Substitutions in a minibinder against an alphaproteobacterial response regulator

The target is a response regulator from Alphaproteobacteria.

Target sequence: MCHVLVIEDEPMIAEIICDFLRDEGATSFDVAETADDAIRMAAAHRPKVITSDIRLAKGRGPDAVNVIRARHGELPTIFITGTPDECGPCKYAVAVLAKPFSPLMLADAFSRALAAA

Starting binder sequence: MSEEEIEDLLRRMFKIAIRVLGELYKNEEAVERHVERMRRAARVFITEEEFEEHGERFLELLREYLLAHRDDIADSLEERLRAADAFMRRFRRR

The predicted pose of the binder on its target:
Amino acid sequence: MCHVLVIEDEPMIAEIICDFLRDEGATSFDVAETADDAIRMAAAHRPKVITSDIRLAKGRGPDAVNVIRARHGELPTIFITGTPDECGPCKYAVAVLAKPFSPLMLADAFSRALAAA
Amino acid sequence: MSEEEIEDLLRRMFKIAIRVLGELYKNEEAVERHVERMRRAARVFITEEEFEEHGERFLELLREYLLAHRDDIADSLEERLRAADAFMRRFRRR
């Protein structure tokens, strides 16, 4: 079983990411559109891997992930960004994918995340 | 990515876009919203150049299809997705 938390405030993008990860072995998903939702959902169902956009309409993905990791331990994380230098304290990430990214780039990052989990 | 890989990605995105939005194209305003969301989403996965060269054509085909069929009777969302996919395949041939 491979539960993934996808932190993305655009539903279409989130579903596309879920669809690609389903091809790579993810079995269930939570999609969080806000930092607060991400924290709540991670507490309700601990993810094996997190994928997160850096900027959200309300909050920042890295801030949410930092809280989640502080509460639930180190979780392999893939960040997705239009501006790579905005990640700040996210050197713990398995990968930081610059937009645009291909399905192969996401699959590779996910494979590495699963190996670290 | 190759042009074929880009077209396959956009085809997948097209079907996902229809599925995510439910009652997707019941009126012109809804169609325009769907196309604009697709435009934004596509930019996450393909380069600006690839989008301009191929993505814009795909979005125009999607818009044309949705407007032409917004009043069509379909039994299910799955049927609508299959019909749209068949239409888009016709315009991808070289």

All structures and effects on binding described here are computed, and none is measured.

The first mutant is E3R/T47S/S76T, with the starting binder as its template. Binder loop residue T47 grazes target P100, while E3 in helix 1 and S76 in a loop make no lasting contact. The mutant is predicted to bind about as tightly as the template. S47 still grazes P100 and the other positions stay off the target, which probably explains the indifference. The template stays.

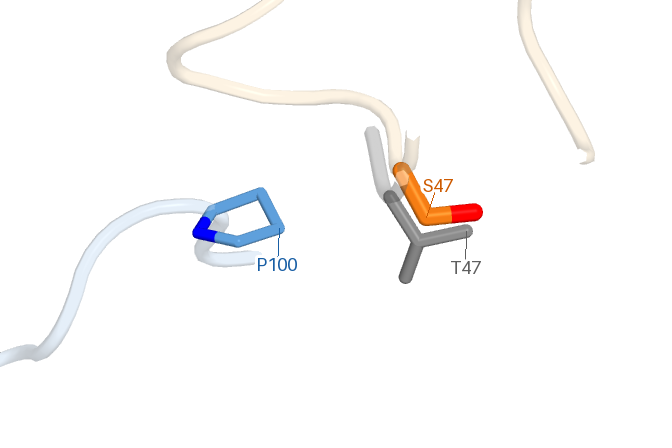
T47S beside target P100, with the old side chain in gray, the new one in orange and the target in blue. Dashes in these pictures mark polar contacts in a single prediction; the discussion ignores those that don't recur across predictions.

R12S shortens a helix 1 arginine that forms salt bridges with target D19 and D23 and lies against target F20. The prediction is a probable impairment of binding. Serine holds no contact, and a new bridge from binder R19 to target D19 apparently cannot replace a long, positive side chain over this acidic patch.

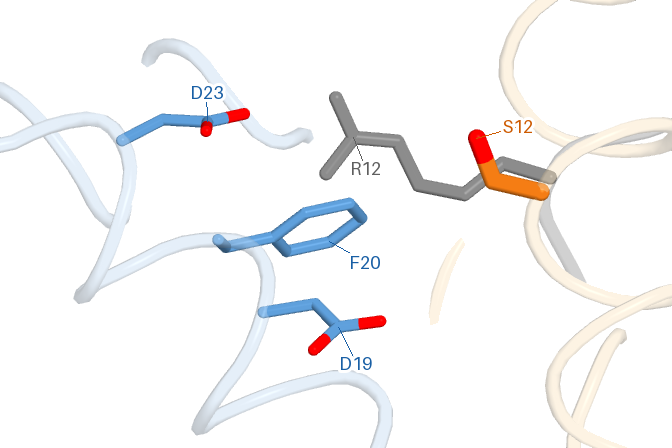
R12S with target D19, F20 and D23.

H34N replaces a helix 2 histidine that brushes target M12. Against the target, this mutant shows essentially no change in computed affinity. Asparagine loses the light contact, which seems to contribute little here. The template keeps H34.

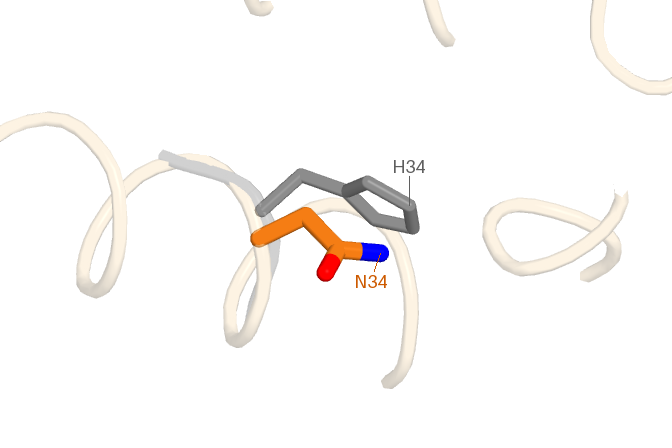
H34N, with no target residue near enough to be drawn.

M13F/R19N/V44Q alters helices 1 and 2. Binder M13 rests on target I16, and R19 pairs with target E15. Binder V44 sits against target I13, K99 and F101, sharing a backbone hydrogen bond with F101. In predicted binding, the mutant is far inferior to the template. It has no reliable placement on the target. A polar glutamine in a largely hydrophobic site is a plausible cause, but the substitutions cannot be judged separately.

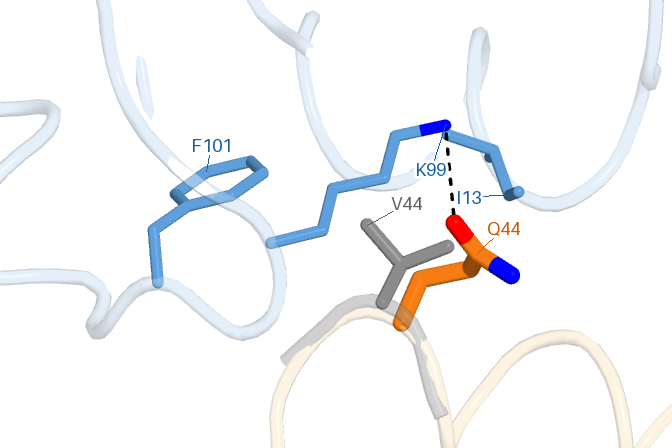
V44Q with target I13, K99 and F101.

F45E puts a carboxylate where a helix 2 phenylalanine meets target I13, I16, I17, F20 and F101. The computed binding call is greatly weakened relative to the template. No dependable bound arrangement emerges, probably because burying a charge among these nonpolar side chains is costly.

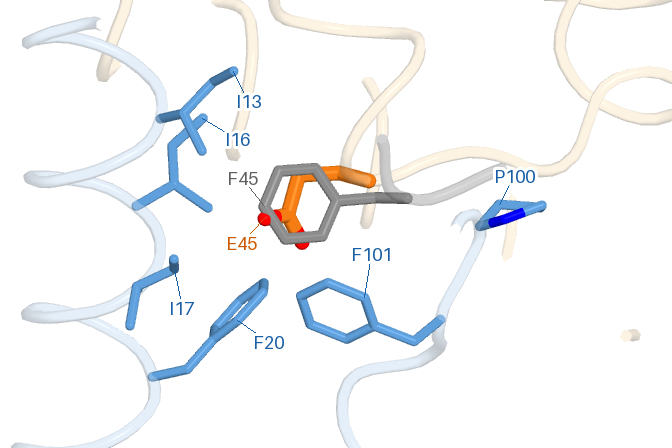
F45E laid onto the template's pose, with target I13, I16, I17, F20 and F101.

F45L offers the same hydrophobic patch a smaller, aliphatic side chain. The modelled complex is less tight than the template's. Leucine keeps target I16, F20 and F101 but misses I13 and I17. Elsewhere, binder L9 gains target P103, R19 bridges to target D19, and M1 leaves target S102. Leucine likely has suitable chemistry but fills the site less well.

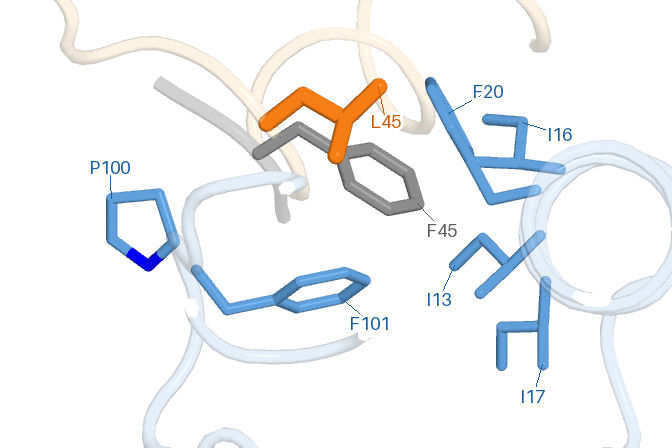
F45L with target I13, I16, I17, F20 and F101.

I46L changes a binder loop residue that only skims target P100. The prediction is a probable improvement in binding. Leucine skims P100 just as lightly, while binder A17 and V20 lose their respective contacts with target M12 and E15. The contacts do not explain the gain. I46L joins the template.

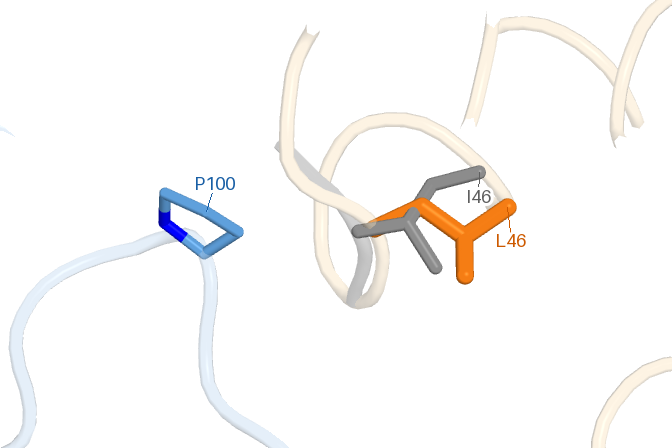
I46L beside target P100.

F45W enlarges the binder ring that, in this template, rests on target I16 and F101. The mutant shows a loss in predicted affinity. Tryptophan keeps those partners and adds target I17, F20, S102, P103 and L106. Binder V20 regains target E15, but R37 loses its salt bridge to target E10. The larger ring may shift the binder, so wider contact need not mean a better fit.

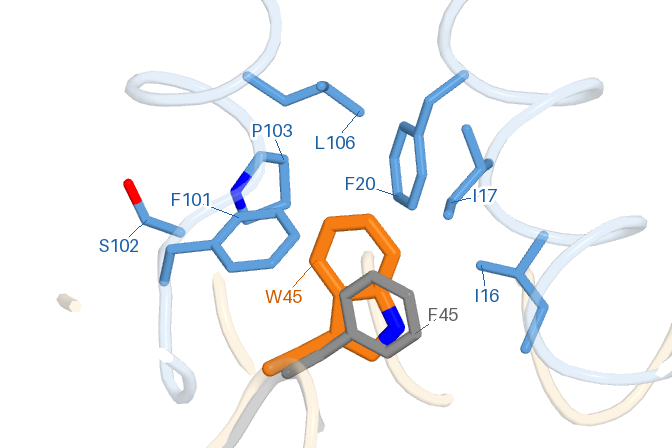
F45W with target I16, I17, F20, F101, P103 and L106.

R12D/H34W/F45I changes three binder sites. R12 bridges target D19 and D23, hydrogen-bonds to the D19 backbone and leans on target F20. H34 brushes target M12, and F45 covers target I16 and F101. These substitutions are expected to leave the binder far inferior to the template in binding. Its position on the target becomes uncertain. Repulsion between aspartate and the acidic patch is likely, though either other change could also contribute.

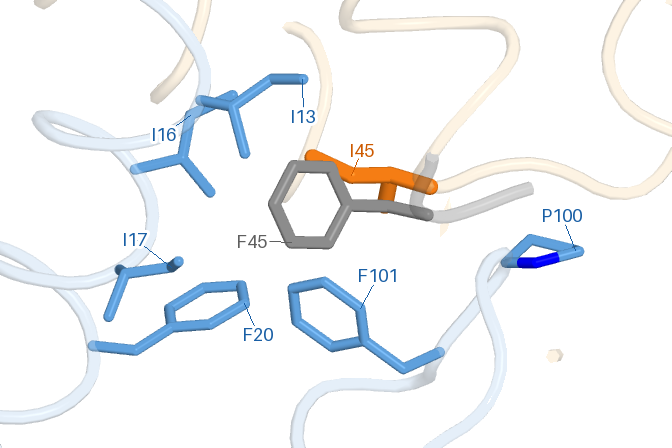
F45I with target I13, I16, I17, F20 and F101.

R19H replaces a helix 1 arginine that lies along target E15 and forms a salt bridge with it, but also sits near the positive target R22. Predicted binding is improved relative to the template. Histidine makes no persistent contact, binder V20 leaves target M12, and R37 loses its bridge to target E10. Relief of the repulsion from R22 may outweigh these losses. The template now carries R19H/I46L.

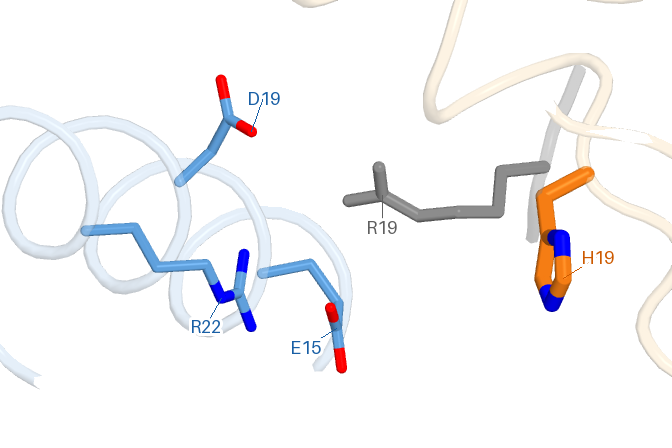
R19H with target E15, D19 and R22.

M38L puts a branched side chain in place of the helix 2 methionine that rests on target M12. The complex is predicted to be much less tight than the template's. Leucine still meets M12. Binder A41 also gains that residue, V20 gains target E15, and R37 replaces binder R40 as the partner of target E10. These contacts do not account for so large a drop, though methionine's flexibility may matter.

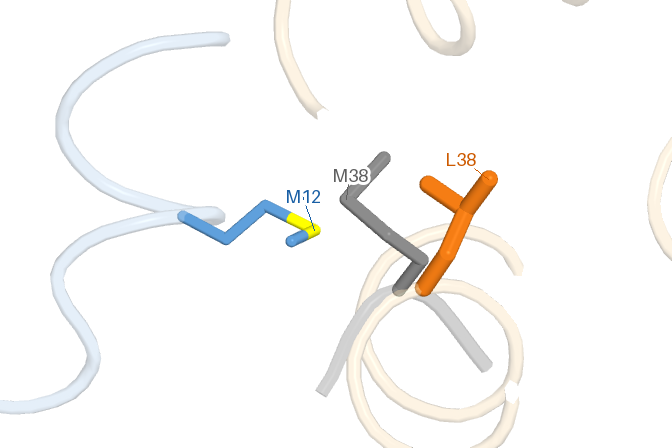
M38L beside target M12.

L9E introduces a charge at a helix 1 leucine that touches target F20. A large impairment of binding is predicted. Glutamate lies against target P103 instead. Binder F45 likewise trades target F20 for P103, while M1 loses target S102 and M13 loses target I16. The charge probably disrupts the hydrophobic cover over F20, with effects spreading to its neighbours.

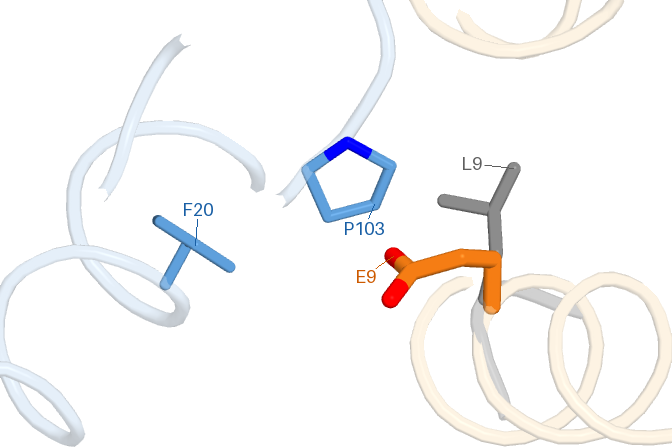
L9E with target F20 and P103.

I16H changes the binder's helix 1 isoleucine, which lies across target E15, I16 and D19. Computed affinity is about unchanged. Histidine touches target M12, E15 and D19 and hydrogen-bonds to D19. Binder K15 gains a bridge to target D19, while F45 loses target F20. Polar gains seem to balance hydrophobic losses, and the template keeps isoleucine.

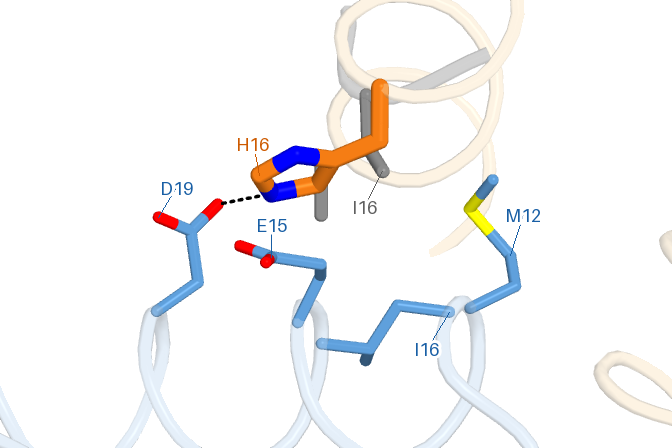
Binder I16H with target M12, E15, I16 and D19.

M38Y replaces the binder methionine on target M12 with a phenolic ring. In modelled binding, the mutant is inferior to the template. Tyrosine holds the contact, and binder A17 and A41 also come against target M12. A rigid ring may conform to that side chain less well than methionine does.

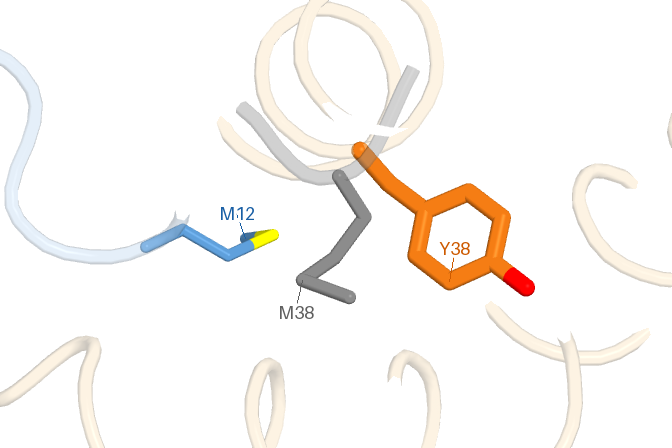
M38Y beside target M12.

H34W, now alone, enlarges a binder histidine that in this template sits against target M12. The predicted binding call is sharply weakened. Tryptophan finds no stable contact, although binder A17 gains target M12 and R37 bridges to target E10. Since asparagine also loses the contact and is tolerated in the starting binder, bulk is the likelier problem.

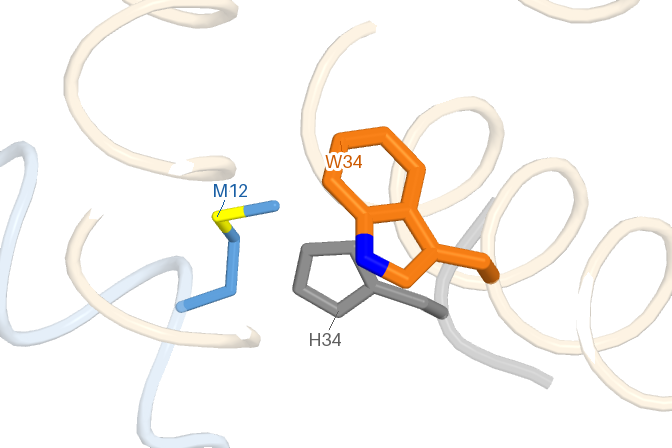
H34W beside target M12.

R37W replaces a helix 2 arginine that lightly touches target P11 and M12. The mutant is expected to bind far less tightly than the template. No trustworthy placement is obtained, so contacts offer no explanation. A broad, rigid ring may be hard to accommodate at this edge.

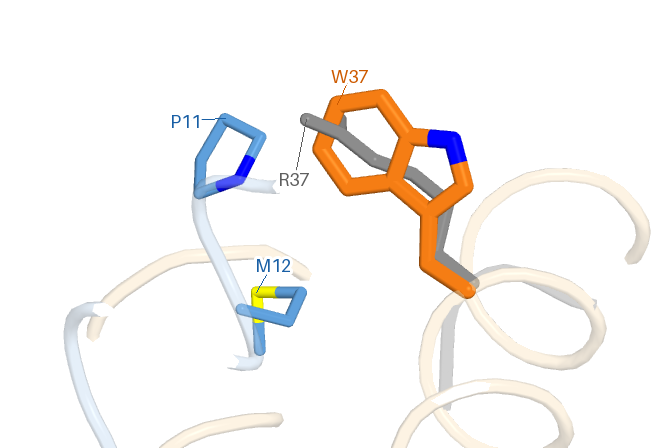
R37W laid onto the template's pose, with target P11 and M12.

R12Y puts an aromatic ring where the binder's arginine bridges target D19 and D23 and leans on target F20. The prediction is a severe impairment of binding. The bound arrangement is unresolved. As with serine, losing the positive charge is a likely cause, and the ring may add a poor fit.

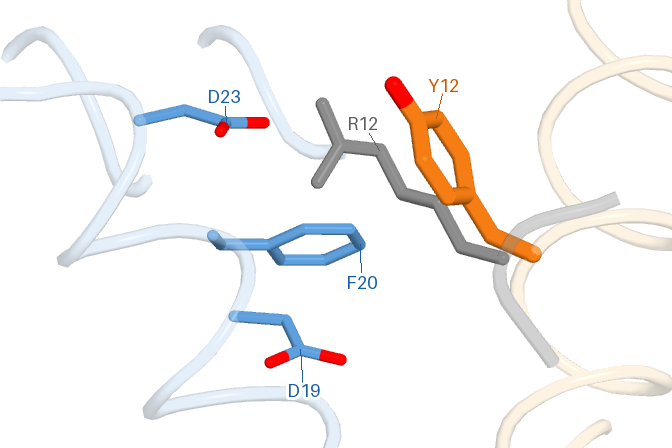
R12Y with target D19, F20 and D23.

M38F swaps the binder methionine on target M12 for a ring without tyrosine's hydroxyl. This mutant shows a loss in computed affinity. Phenylalanine keeps the contact, and binder A17 and A41 again join it. The hydroxyl therefore seems not to be the issue, and the leucine, tyrosine and phenylalanine results together suggest a preference for an unbranched, flexible chain.

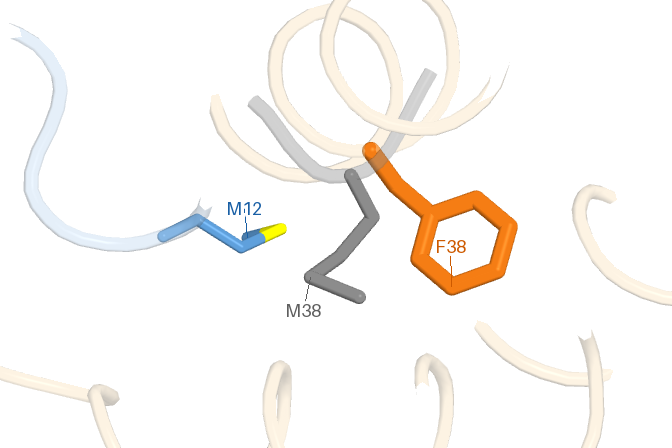
M38F beside target M12.

H19R/V20G/R37E restores one arginine, removes a valine side chain and reverses a charge. Binder H19 and V20 have no lasting target contact, and R37 grazes target P11 and M12. In predicted binding, the mutant is superior to the template. R19 again bridges to target E15, G20 stays off the target, E37 brushes target M12, and binder A41 settles against M12. Arginine at 19 fares worse than histidine in the earlier comparison, so its value may depend on its neighbours, but no single substitution can be credited. All three are carried forward.

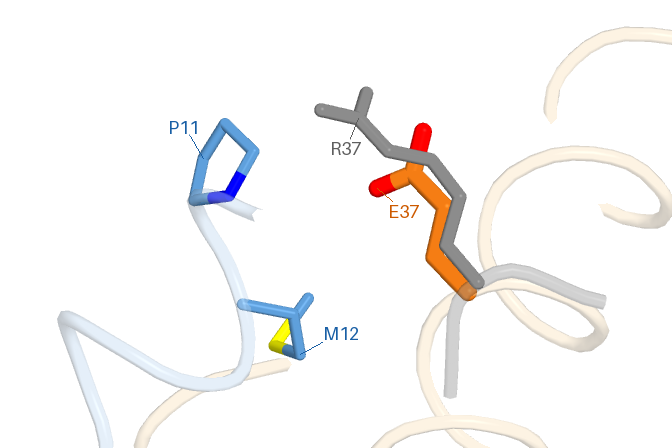
R37E with target P11 and M12.

The best design of the series is the starting binder with V20G/R37E/I46L. It is predicted to bind far better than the start, and its interface is modelled with confidence.

Final binder sequence: MSEEEIEDLLRRMFKIAIRGLGELYKNEEAVERHVEEMRRAARVFLTEEEFEEHGERFLELLREYLLAHRDDIADSLEERLRAADAFMRRFRRR

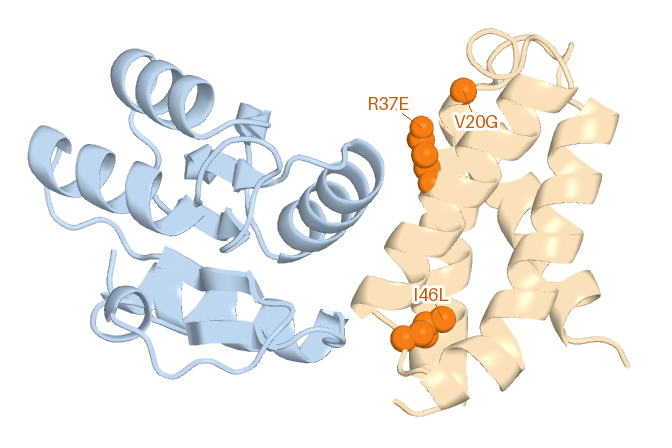
The final complex, with the target in pale blue, the binder in pale orange and side chains that differ from the start as orange spheres.

The predictions favor a binder that covers the target's hydrophobic surface with closely fitting nonpolar side chains. At binder position 45, over target I16 and F101, phenylalanine outranks leucine, tryptophan and especially glutamate. At 38, against target M12, methionine outranks leucine and both rings tried, and at 9 leucine is much preferred to glutamate. Binder M13, I16, A41 and V44 complete the packing, with V44 adding a backbone hydrogen bond to target F101. Of these, only position 16 is varied alone, and it tolerates histidine.

Around that core, the predictions favor positive charge facing the target's acids, most clearly binder R12 against target D19 and D23. Binder R40 and R19 pair with target E10 and E15 respectively, though the bridge from R19 appears dispensable. Leucine is favored at binder position 46, while G20 and E37 are supported only in combination with R19. The changes to avoid are acidic residues on the hydrophobic face, loss of the arginine at 12, and tryptophan at 34 or 37.